The surface this binder covers on its bacterial target, the Thoeris protein ThsB TIR-like domain-containing protein, is made up of a helical stretch near the N-terminus and neighboring loops from later in the chain. It presents a mixture of charged, polar and hydrophobic side chains.

Target sequence: MADKKTVFIAFAMEDERDRDLFVGQRLNSRTPYEYTDMSVKEPYETQWKERVLARVRRSHGVIALISPSTVQAEGQLWEIECAVEEGKPLLGIFIKEQRIKPAVMGSAPCVAWTWKAVEDFIDGL

Starting binder, a 64-residue minibinder: MSKEQIIEFFRAFLENIGDPEKVREYLEIIRRVFGSPEEIREYLEDEDDFLEIEALLKAYEREQ

Computed backbone of the complex, before any changes:
Amino acid sequence: MADKKTVFIAFAMEDERDRDLFVGQRLNSRTPYEYTDMSVKEPYETQWKERVLARVRRSHGVIALISPSTVQAEGQLWEIECAVEEGKPLLGIFIKEQRIKPAVMGSAPCVAWTWKAVEDFIDGL
Amino acid sequence: MSKEQIIEFFRAFLENIGDPEKVREYLEIIRRVFGSPEEIREYLEDEDDFLEIEALLKAYEREQ
């Protein structure tokens, strides 16, 4: 059985277009992977936080798509917090021109969007 | 996403045009991300490539 990894994609709802293009690139990846994510719904619904946590726990790693929207995206911030608290491999990818690493990322790297950076991350899972 | 990265996305699609499962996923992404075929023309310099993708997208749209 192939050792295909599952990666949780953490993104702000405003960045769904970029997220679609990002995950589409996996179709031509040297190291194929499966992905999962969650739509951000209502931030006050406590059940969504538990569903996010469960999916992050089952993932081999997390990629956060960072943009100017990230600092106020409660859903995405919780997804990143889950990755950090669970000790999951975590990579930030800047999908816009801004290069401000969100504090929630902690020590996790944030890099410019290159396909090499993504493939190197997947290879290390 | 930069213009260059979108061009790369379409190049990858064309490289996988012979894989029906991948083609369906590429077309779903294109449908969701771009509002019309005119929006993708600037990323496809070869007119034959554009016409092929446009035809595939229209056929995909009919199946929805």
């Amino acid at each position: 059985m192939a050792d295909k990894k599952t990666v949780f994609i953490a993104f702000a709802m405003e960045d769904e277009r970029d997220r679609d293009l990002f995950v589409g690139q996996r179709l031509n990846s040297r190291t194929p992977y499966e992905y999962t994510d969650m739509s951000v719904k209502e931030p006050y619904e406590t059940q969504w936080k538990e569903r996010v946590l469960a999916r992050v726990r089952r993932s081999h790693g997390v990629i956060a798509l960072i943009s100017p929207s990230t600092v106020q995206a409660e859903g995405q911030l919780w997804e990143i917090e889950c990755a950090v608290e669970e000790g999951k491999p975590l990579l930030g990818i800047f999908i816009k021109e801004q290069r401000i690493k969100p504090a929630v990322m902690g020590s996790a790297p944030c890099v410019a969007w290159t396909w090499k950076a993504v493939e190197d991350f997947i290879d290390g899972l | 996403m930069s213009k260059e990265q979108i061009i790369e996305f379409f190049r990858a699609f064309l490289e996988n045009i012979g894989d029906p499962e991948k083609v369906r996923e590429y077309l779903e992404i294109i449908r969701r991300v771009f509002g019309s075929p005119e929006e993708i023309r600037e990323y496809l310099e070869d007119e034959d490539d554009f016409l092929e993708i446009e035809a595939l997208l229209k056929a995909y749209e009919r199946e929805q």

All the structures and binding changes here are computational predictions, with no experimental observation behind them. Each candidate makes its replacements in the baseline, meaning the best binder so far. Initially that is the starting sequence, which the model cannot place on the target with confidence.

The first candidate combines Glu15Asp in helix 1 with Glu25Lys and Arg32Glu in helix 2, and predicted binding is weaker. Two of these reverse a charge, but neither version has a dependable placement, so no contact explains the drop.

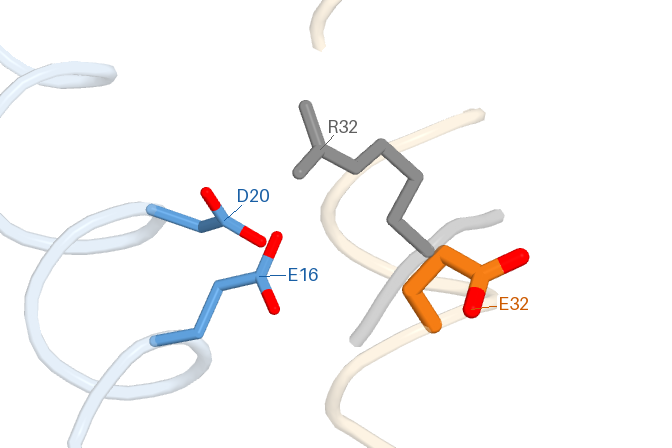
Arg32Glu near target Glu16 and Asp20, with the old side chain in gray, the new one in orange and target residues in blue. In every panel, a dashed line is a polar contact in that particular model; the text counts only contacts that most of the models share.

With Tyr26Trp and Val33Lys, both in helix 2, predicted affinity is lower. One enlarges an aromatic ring and the other trades a small hydrophobic side chain for a long, charged one. The binding mode stays unresolved, leaving the cause unknown.

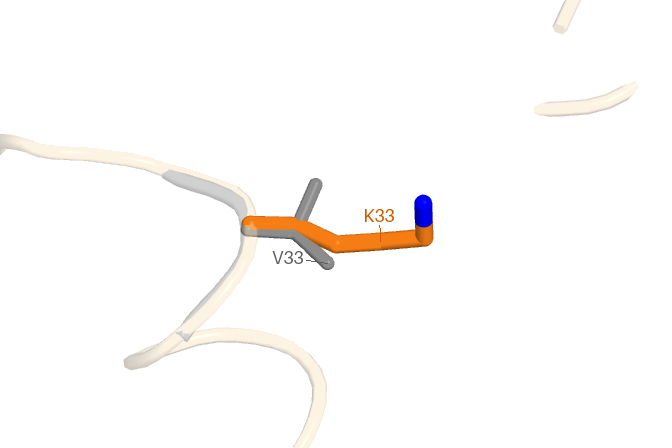
Val33Lys, with the old binder laid onto the new pose and no target residue near enough to draw.

Pairing Phe9Glu in helix 1 with Arg32Phe in helix 2 is predicted to be deleterious. An aromatic side chain leaves one helix and appears on the other, again without a trustworthy complex to interpret. The starting sequence remains the baseline.

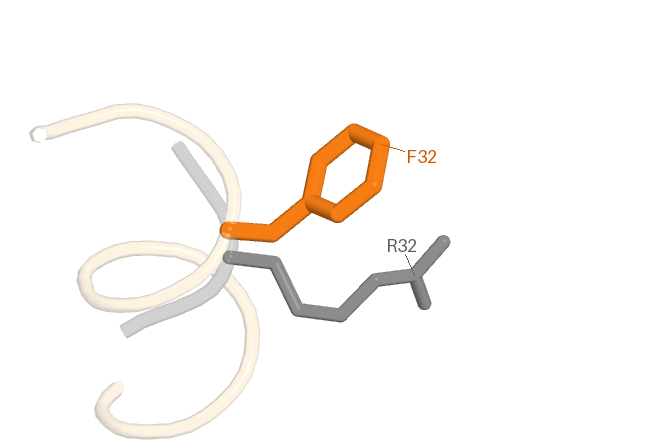
Arg32Phe, with the old binder superposed on the new pose and no target residue within drawing range.

Next come Ser2Leu, in the N-terminal loop, and Tyr26Phe, and predicted binding is much stronger. A well-defined complex now appears, with the binder's Leu2 lying against target Ile95 and Lys96 and its Phe26 against target Leu27. Leucine offers a hydrophobic surface that serine lacks, which plausibly suits the isoleucine and the carbon stem of the lysine. The two replacements share the credit, and both enter the baseline.

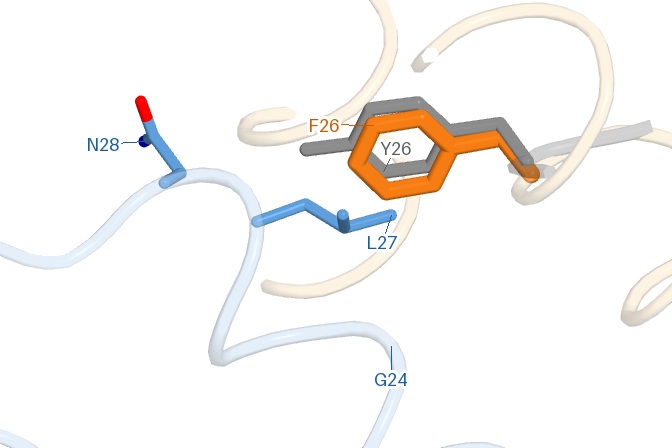
Tyr26Phe beside target Gly24, Leu27 and Asn28.

Gln5Leu, Glu25Gln and Arg32Tyr together give a far lower predicted affinity, and the model no longer settles on a placement. In the baseline, the binder's Gln5, in helix 1, hydrogen-bonds to target Gln25 and Trp113. Its Glu25 forms a salt bridge with target Arg26, and its Arg32 forms one with target Asp20, despite lying near the like-charged target Arg19. Removing these charges and the glutamine amide at once may be too costly.

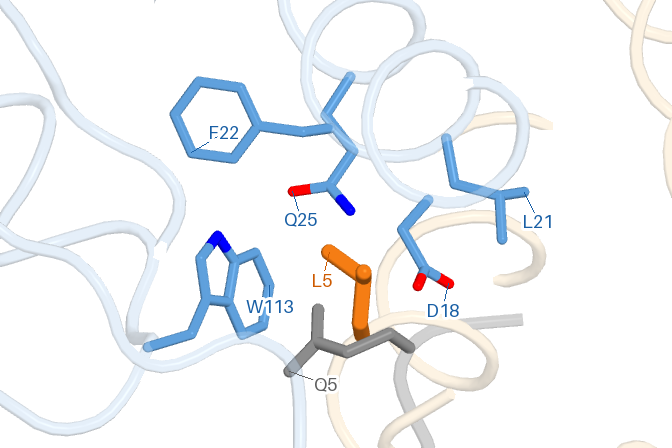
Gln5Leu among target Asp18, Leu21, Phe22, Gln25 and Trp113.

The combination of Met1Arg, Leu2Asp and Ile29Thr is computed to be strongly unfavorable. The binder's Met1 normally rests on target Arg17, Asp18 and Leu21, Leu2 on target Ile95 and Lys96, and Ile29, in helix 2, on target Asp20. All three nonpolar side chains become charged or polar, which could explain why the complex becomes uncertain.

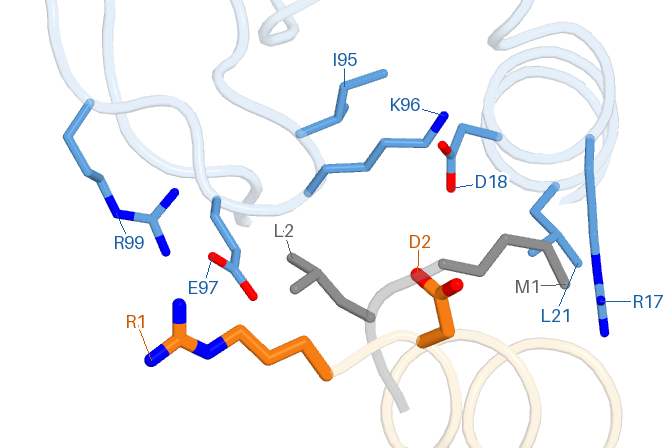
Leu2Asp and Met1Arg with target Arg17, Asp18, Leu21, Ile95, Lys96, Glu97 and Arg99.

For Ala12Leu, Glu15Asp and Ile29Arg, predicted binding is much weaker, and no reliable arrangement emerges. Ala12 and Glu15 in the binder's helix 1 both meet target Asn28 in the baseline, by packing and a hydrogen bond respectively. Leucine adds bulk there, aspartate shortens the reach, and arginine puts a long side chain where Ile29 touches target Asp20. Any of these might upset the fit.

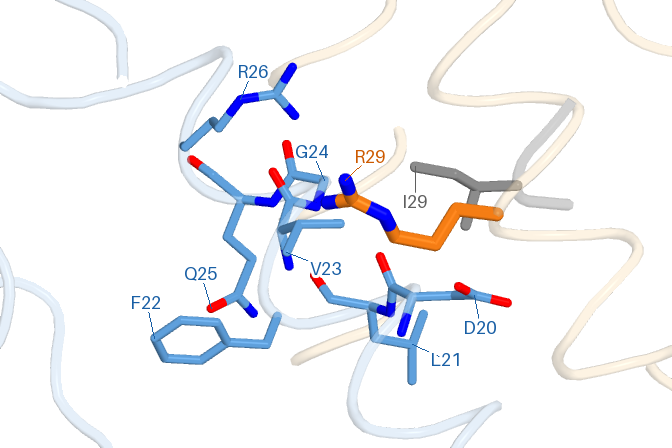
Ile29Arg laid onto the earlier design's pose, beside the target stretch from Asp20 to Arg26.

Predicted affinity falls sharply with Ile6Gln, Lys22Asn and Arg32Phe. In the baseline, the binder's Ile6 only grazes target Leu21, but Lys22, in helix 2, lies along target Leu27 and hydrogen-bonds to its backbone. Asparagine may be too short for that job, and phenylalanine cannot keep the salt bridge to target Asp20. The candidate's own placement is too uncertain to check either idea.

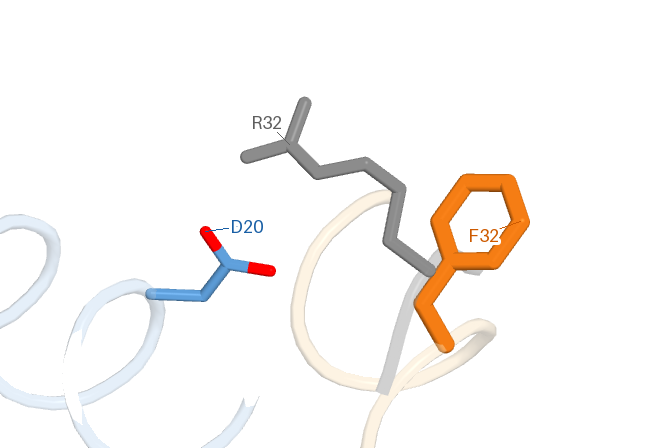
Arg32Phe next to target Asp20.

Leu2Phe with Arg32Met is predicted to be highly deleterious. The binder's Phe2 actually reaches more of the target, adding Glu97 and Trp113 to Ile95 and Lys96. However, Met1 loses target Leu21, Gln5 loses some of its hydrogen bonding, and Met32 only brushes target Asp20, where arginine makes a salt bridge. The ring may be displacing its neighbors, though the lost charge could matter as much.

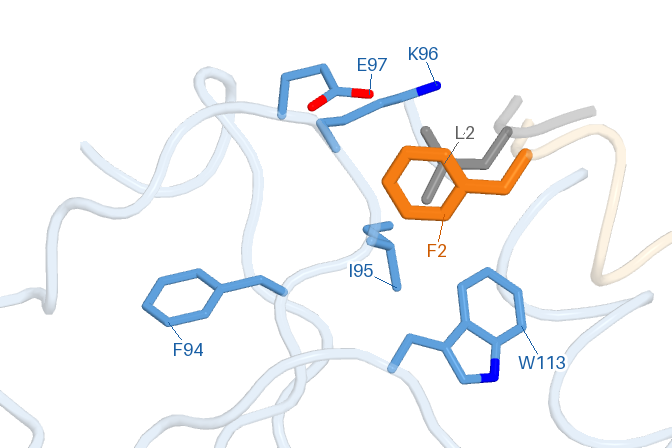
Leu2Phe against target Phe94, Ile95, Lys96, Glu97 and Trp113.

A candidate carrying Ala12Leu, Glu15Met and Glu25Asp has much weaker predicted binding. The binder's Leu12 touches target Gln25 as well as Asn28, but Met15 gives up the hydrogen bond to Asn28. Asp25 stays on target Leu27 without the salt bridge to Arg26, presumably for lack of reach, and the backbone of the binder's Gln5 lets go of target Gln25. The extra packing apparently does not compensate.

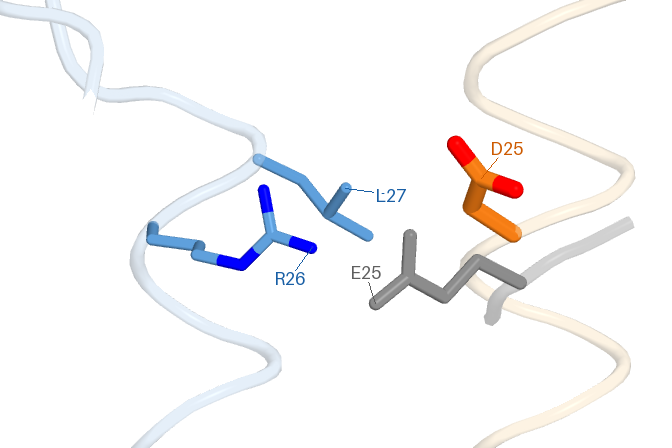
Glu25Asp with target Arg26 and Leu27.

Met1Ile, Gln5Tyr and Glu25Ile are computed to be very unfavorable as a set, leaving the binding mode undefined. Branched isoleucine replaces the flexible methionine that lies across target Arg17, Asp18 and Leu21. A large ring replaces the glutamine beside target Trp113, and the charge facing target Arg26 disappears. Crowding and lost polar contacts are both possible causes.

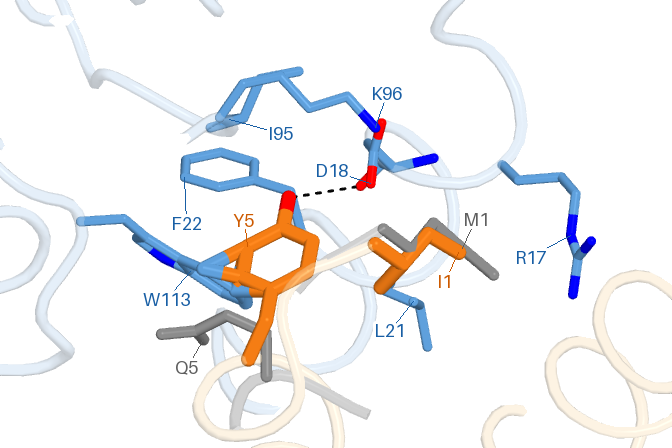
Gln5Tyr and Met1Ile with target Arg17, Asp18, Leu21, Phe22, Ile95, Lys96 and Trp113.

With Asp19Asn, Val23Ala and Phe26Tyr, predicted affinity is higher, and all three are carried forward. The contacts do not explain the gain. Binder position 19, in a loop, and position 23, in helix 2, make no consistent contact before or after. The restored Tyr26 sits on target Leu27 as phenylalanine does, and the Gln5 backbone bond to target Gln25 is lost. The return to tyrosine does suggest that Leu2 matters more than Phe26 in establishing the complex.

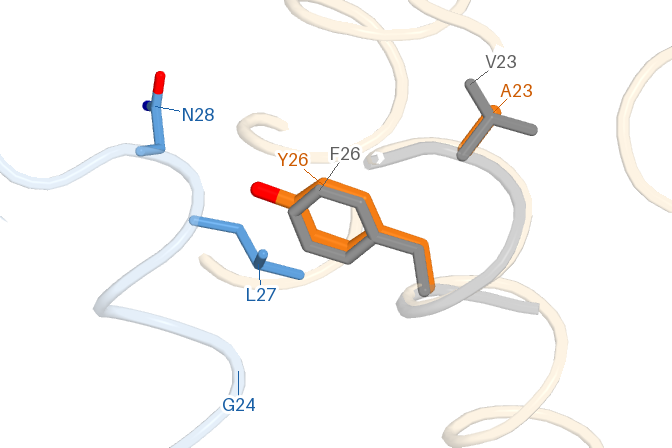
Phe26Tyr and Val23Ala near target Gly24, Leu27 and Asn28.

Gln5Pro, Ala12Gly and Ile29Val are predicted to be beneficial together, and this candidate becomes the baseline. The binder's Pro5 gives up glutamine's side-chain hydrogen bonds, but still packs against target Trp113 and regains the backbone bond to Gln25. Gly12 hardly meets target Asn28, and Val29 contacts target Gly24 instead of Asp20.

The interface also rearranges around them. The binder's Phe9 reaches target Gly24, the Glu8 backbone bonds to target Asn28, and Tyr26 bonds to the backbone of target Leu27. In exchange, Glu15 and Asn16 release target Asn28, and Glu25 loses its salt bridge to target Arg26. All three new side chains are smaller, so the helices may be settling closer to the target, though no single replacement can be credited.

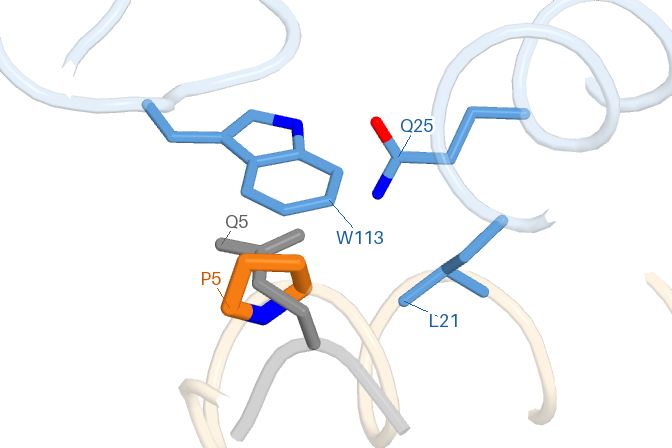
Gln5Pro with target Leu21, Gln25 and Trp113.

Predicted binding is far weaker for Pro5Phe, Lys22Ile and Val33Met, and the placement becomes unreliable. Phenylalanine needs much more room than proline beside target Trp113, and isoleucine cannot supply lysine's hydrogen bond to the target Leu27 backbone. The binder's Val33 normally nestles against target Asp20 and Leu21 while its backbone bonds to Arg17, an arrangement the longer methionine might disturb.

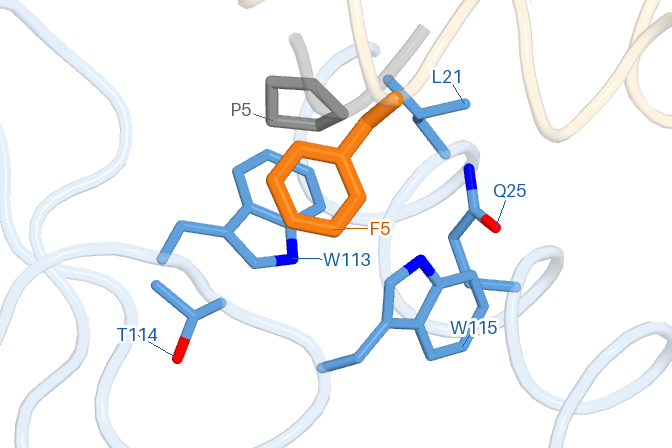
Pro5Phe near target Leu21, Gln25, Trp113, Thr114 and Trp115.

Glu25Pro plus Tyr26Trp lowers predicted affinity. Both new residues still touch target Leu27, and Trp26 also meets Asn28, but the tyrosine's hydrogen bonds to Asn28 and to the backbone of both residues vanish. So do those from the binder's Glu8 and Lys22. The missing hydroxyl is a likely contributor, and proline may also distort helix 2.

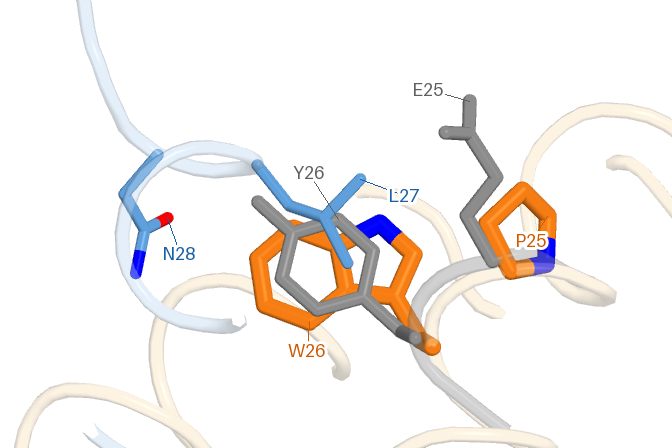
Tyr26Trp and Glu25Pro beside target Leu27 and Asn28.

Shortening two acidic side chains, with Glu8Asp and Glu39Asp, is predicted to be roughly neutral, so the baseline stays. The binder's Asp8 keeps the bond to target Asn28, as is reasonable for a contact made through the backbone. Asp39, in helix 3, loses the salt bridge to target Arg17, and Pro5 loses its bond to target Gln25. Neither interaction looks essential.

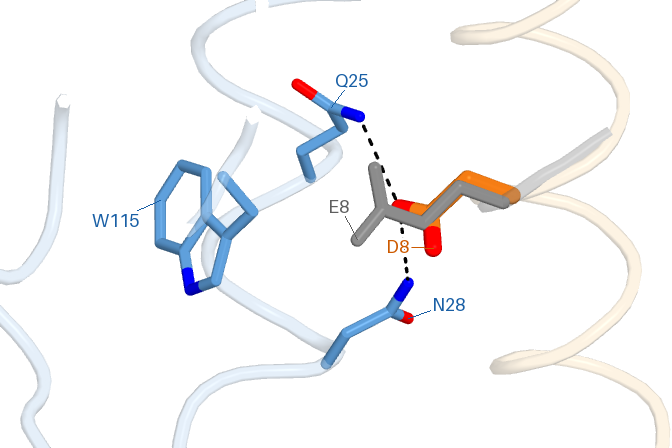
Glu8Asp with target Gln25, Asn28 and Trp115.

Leu2Ser combined with Glu25Gln makes predicted binding much weaker. The binder's Leu2 by now covers target Ile95, Lys96 and Glu97, whereas serine makes only glancing contact with Ile95. Gln25 on the binder keeps the packing against target Leu27, and Ile6 gains contact with target Leu21. Losing the leucine is the most visible cause, although the change of charge at position 25 may contribute.

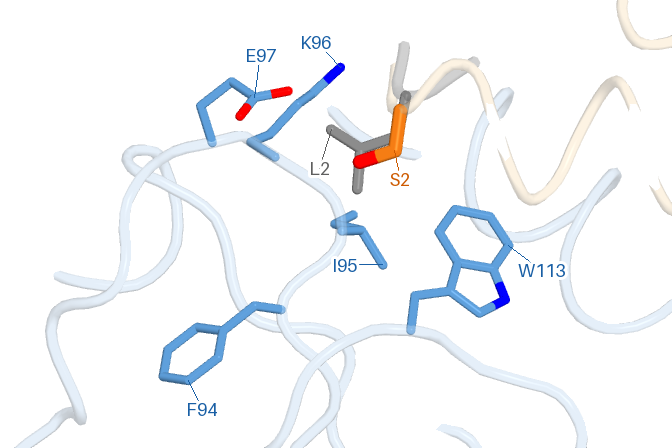
Leu2Ser facing target Phe94, Ile95, Lys96, Glu97 and Trp113.

Met1Pro, Glu25Gln and Tyr26Phe are computed to be markedly unfavorable. The binder's Pro1 just skims target Asp18 and Lys96, abandoning methionine's hold on Arg17 and Leu21. Binder Gln25 stays on target Leu27, and Phe26 packs against Leu27 and Asn28 but cannot hydrogen-bond as tyrosine does. The Glu8 backbone bond to target Asn28 goes too. Phenylalanine serves in an earlier baseline, so any value of the hydroxyl probably depends on the rearranged interface.

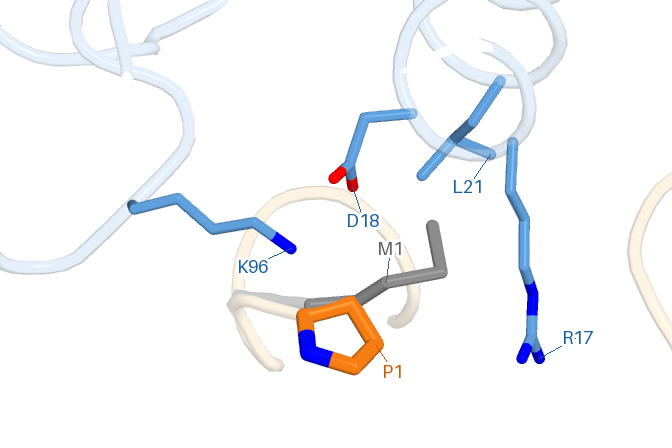
Met1Pro with target Arg17, Asp18, Leu21 and Lys96.

For Met1Glu, Leu2Trp and Phe13Leu, predicted affinity is far lower, with no dependable complex. Glutamate brings a negative charge to a position that contacts target Asp18 and Leu21, and tryptophan may be too big for leucine's spot on target Ile95, Lys96 and Glu97. The binder's Phe13 has only marginal contact with target Asn28, so its replacement might act through the binder's own packing.

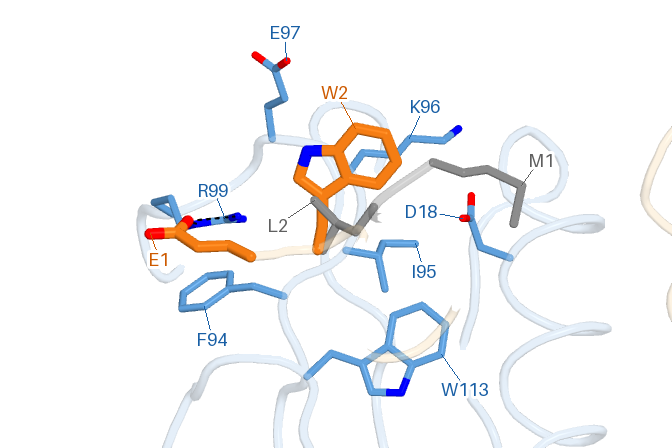
Leu2Trp and Met1Glu among target Asp18, Phe94, Ile95, Lys96, Glu97, Arg99 and Trp113.

The best design overall is therefore the baseline carrying Ser2Leu, Gln5Pro, Ala12Gly, Asp19Asn, Val23Ala and Ile29Val. Its interface is confidently modelled, and its predicted binding is far stronger than that of the starting binder.

Final binder: MLKEPIIEFFRGFLENIGNPEKAREYLEVIRRVFGSPEEIREYLEDEDDFLEIEALLKAYEREQ

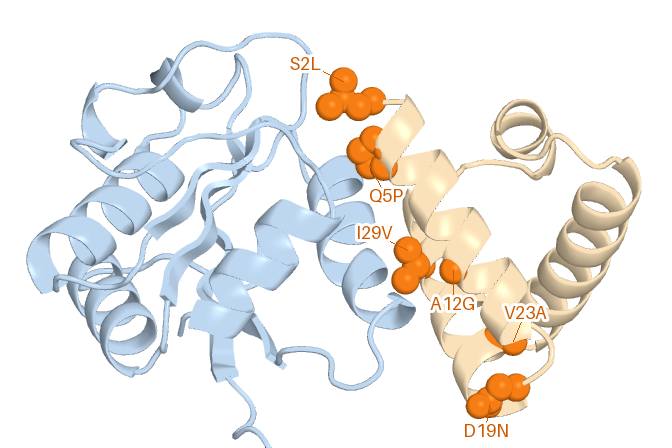
The whole final complex, with the target in pale blue, the binder in pale orange and side chains that differ from the start as orange spheres.

Since every candidate changes several residues, the preferences at individual positions remain inferences. At the binder's N-terminus, the predictions favor medium-sized hydrophobic side chains: Met1 across target Arg17, Asp18 and Leu21, and Leu2 on target Ile95, Lys96 and Glu97. Along the helices they favor compact residues, with Pro5 against target Trp113, Gly12 near Asn28, Val29 over Gly24 and Val33 on Asp20 and Leu21. The binder's Phe9 adds aromatic packing on target Leu21 and Gly24.

Around target Leu27 and Asn28, the preferred binder combines packing with hydrogen bonds, using the long Lys22, the ring and hydroxyl of Tyr26, and the backbone at position 8. Binder Glu25 and Arg32 are worth keeping, as every candidate that replaces either has weaker predicted binding, while the Glu39 salt bridge to target Arg17 seems optional. The predictions argue against charge at binder positions 1 and 2, aromatic rings at 2 and 5, and longer side chains at 12, 29 and 33.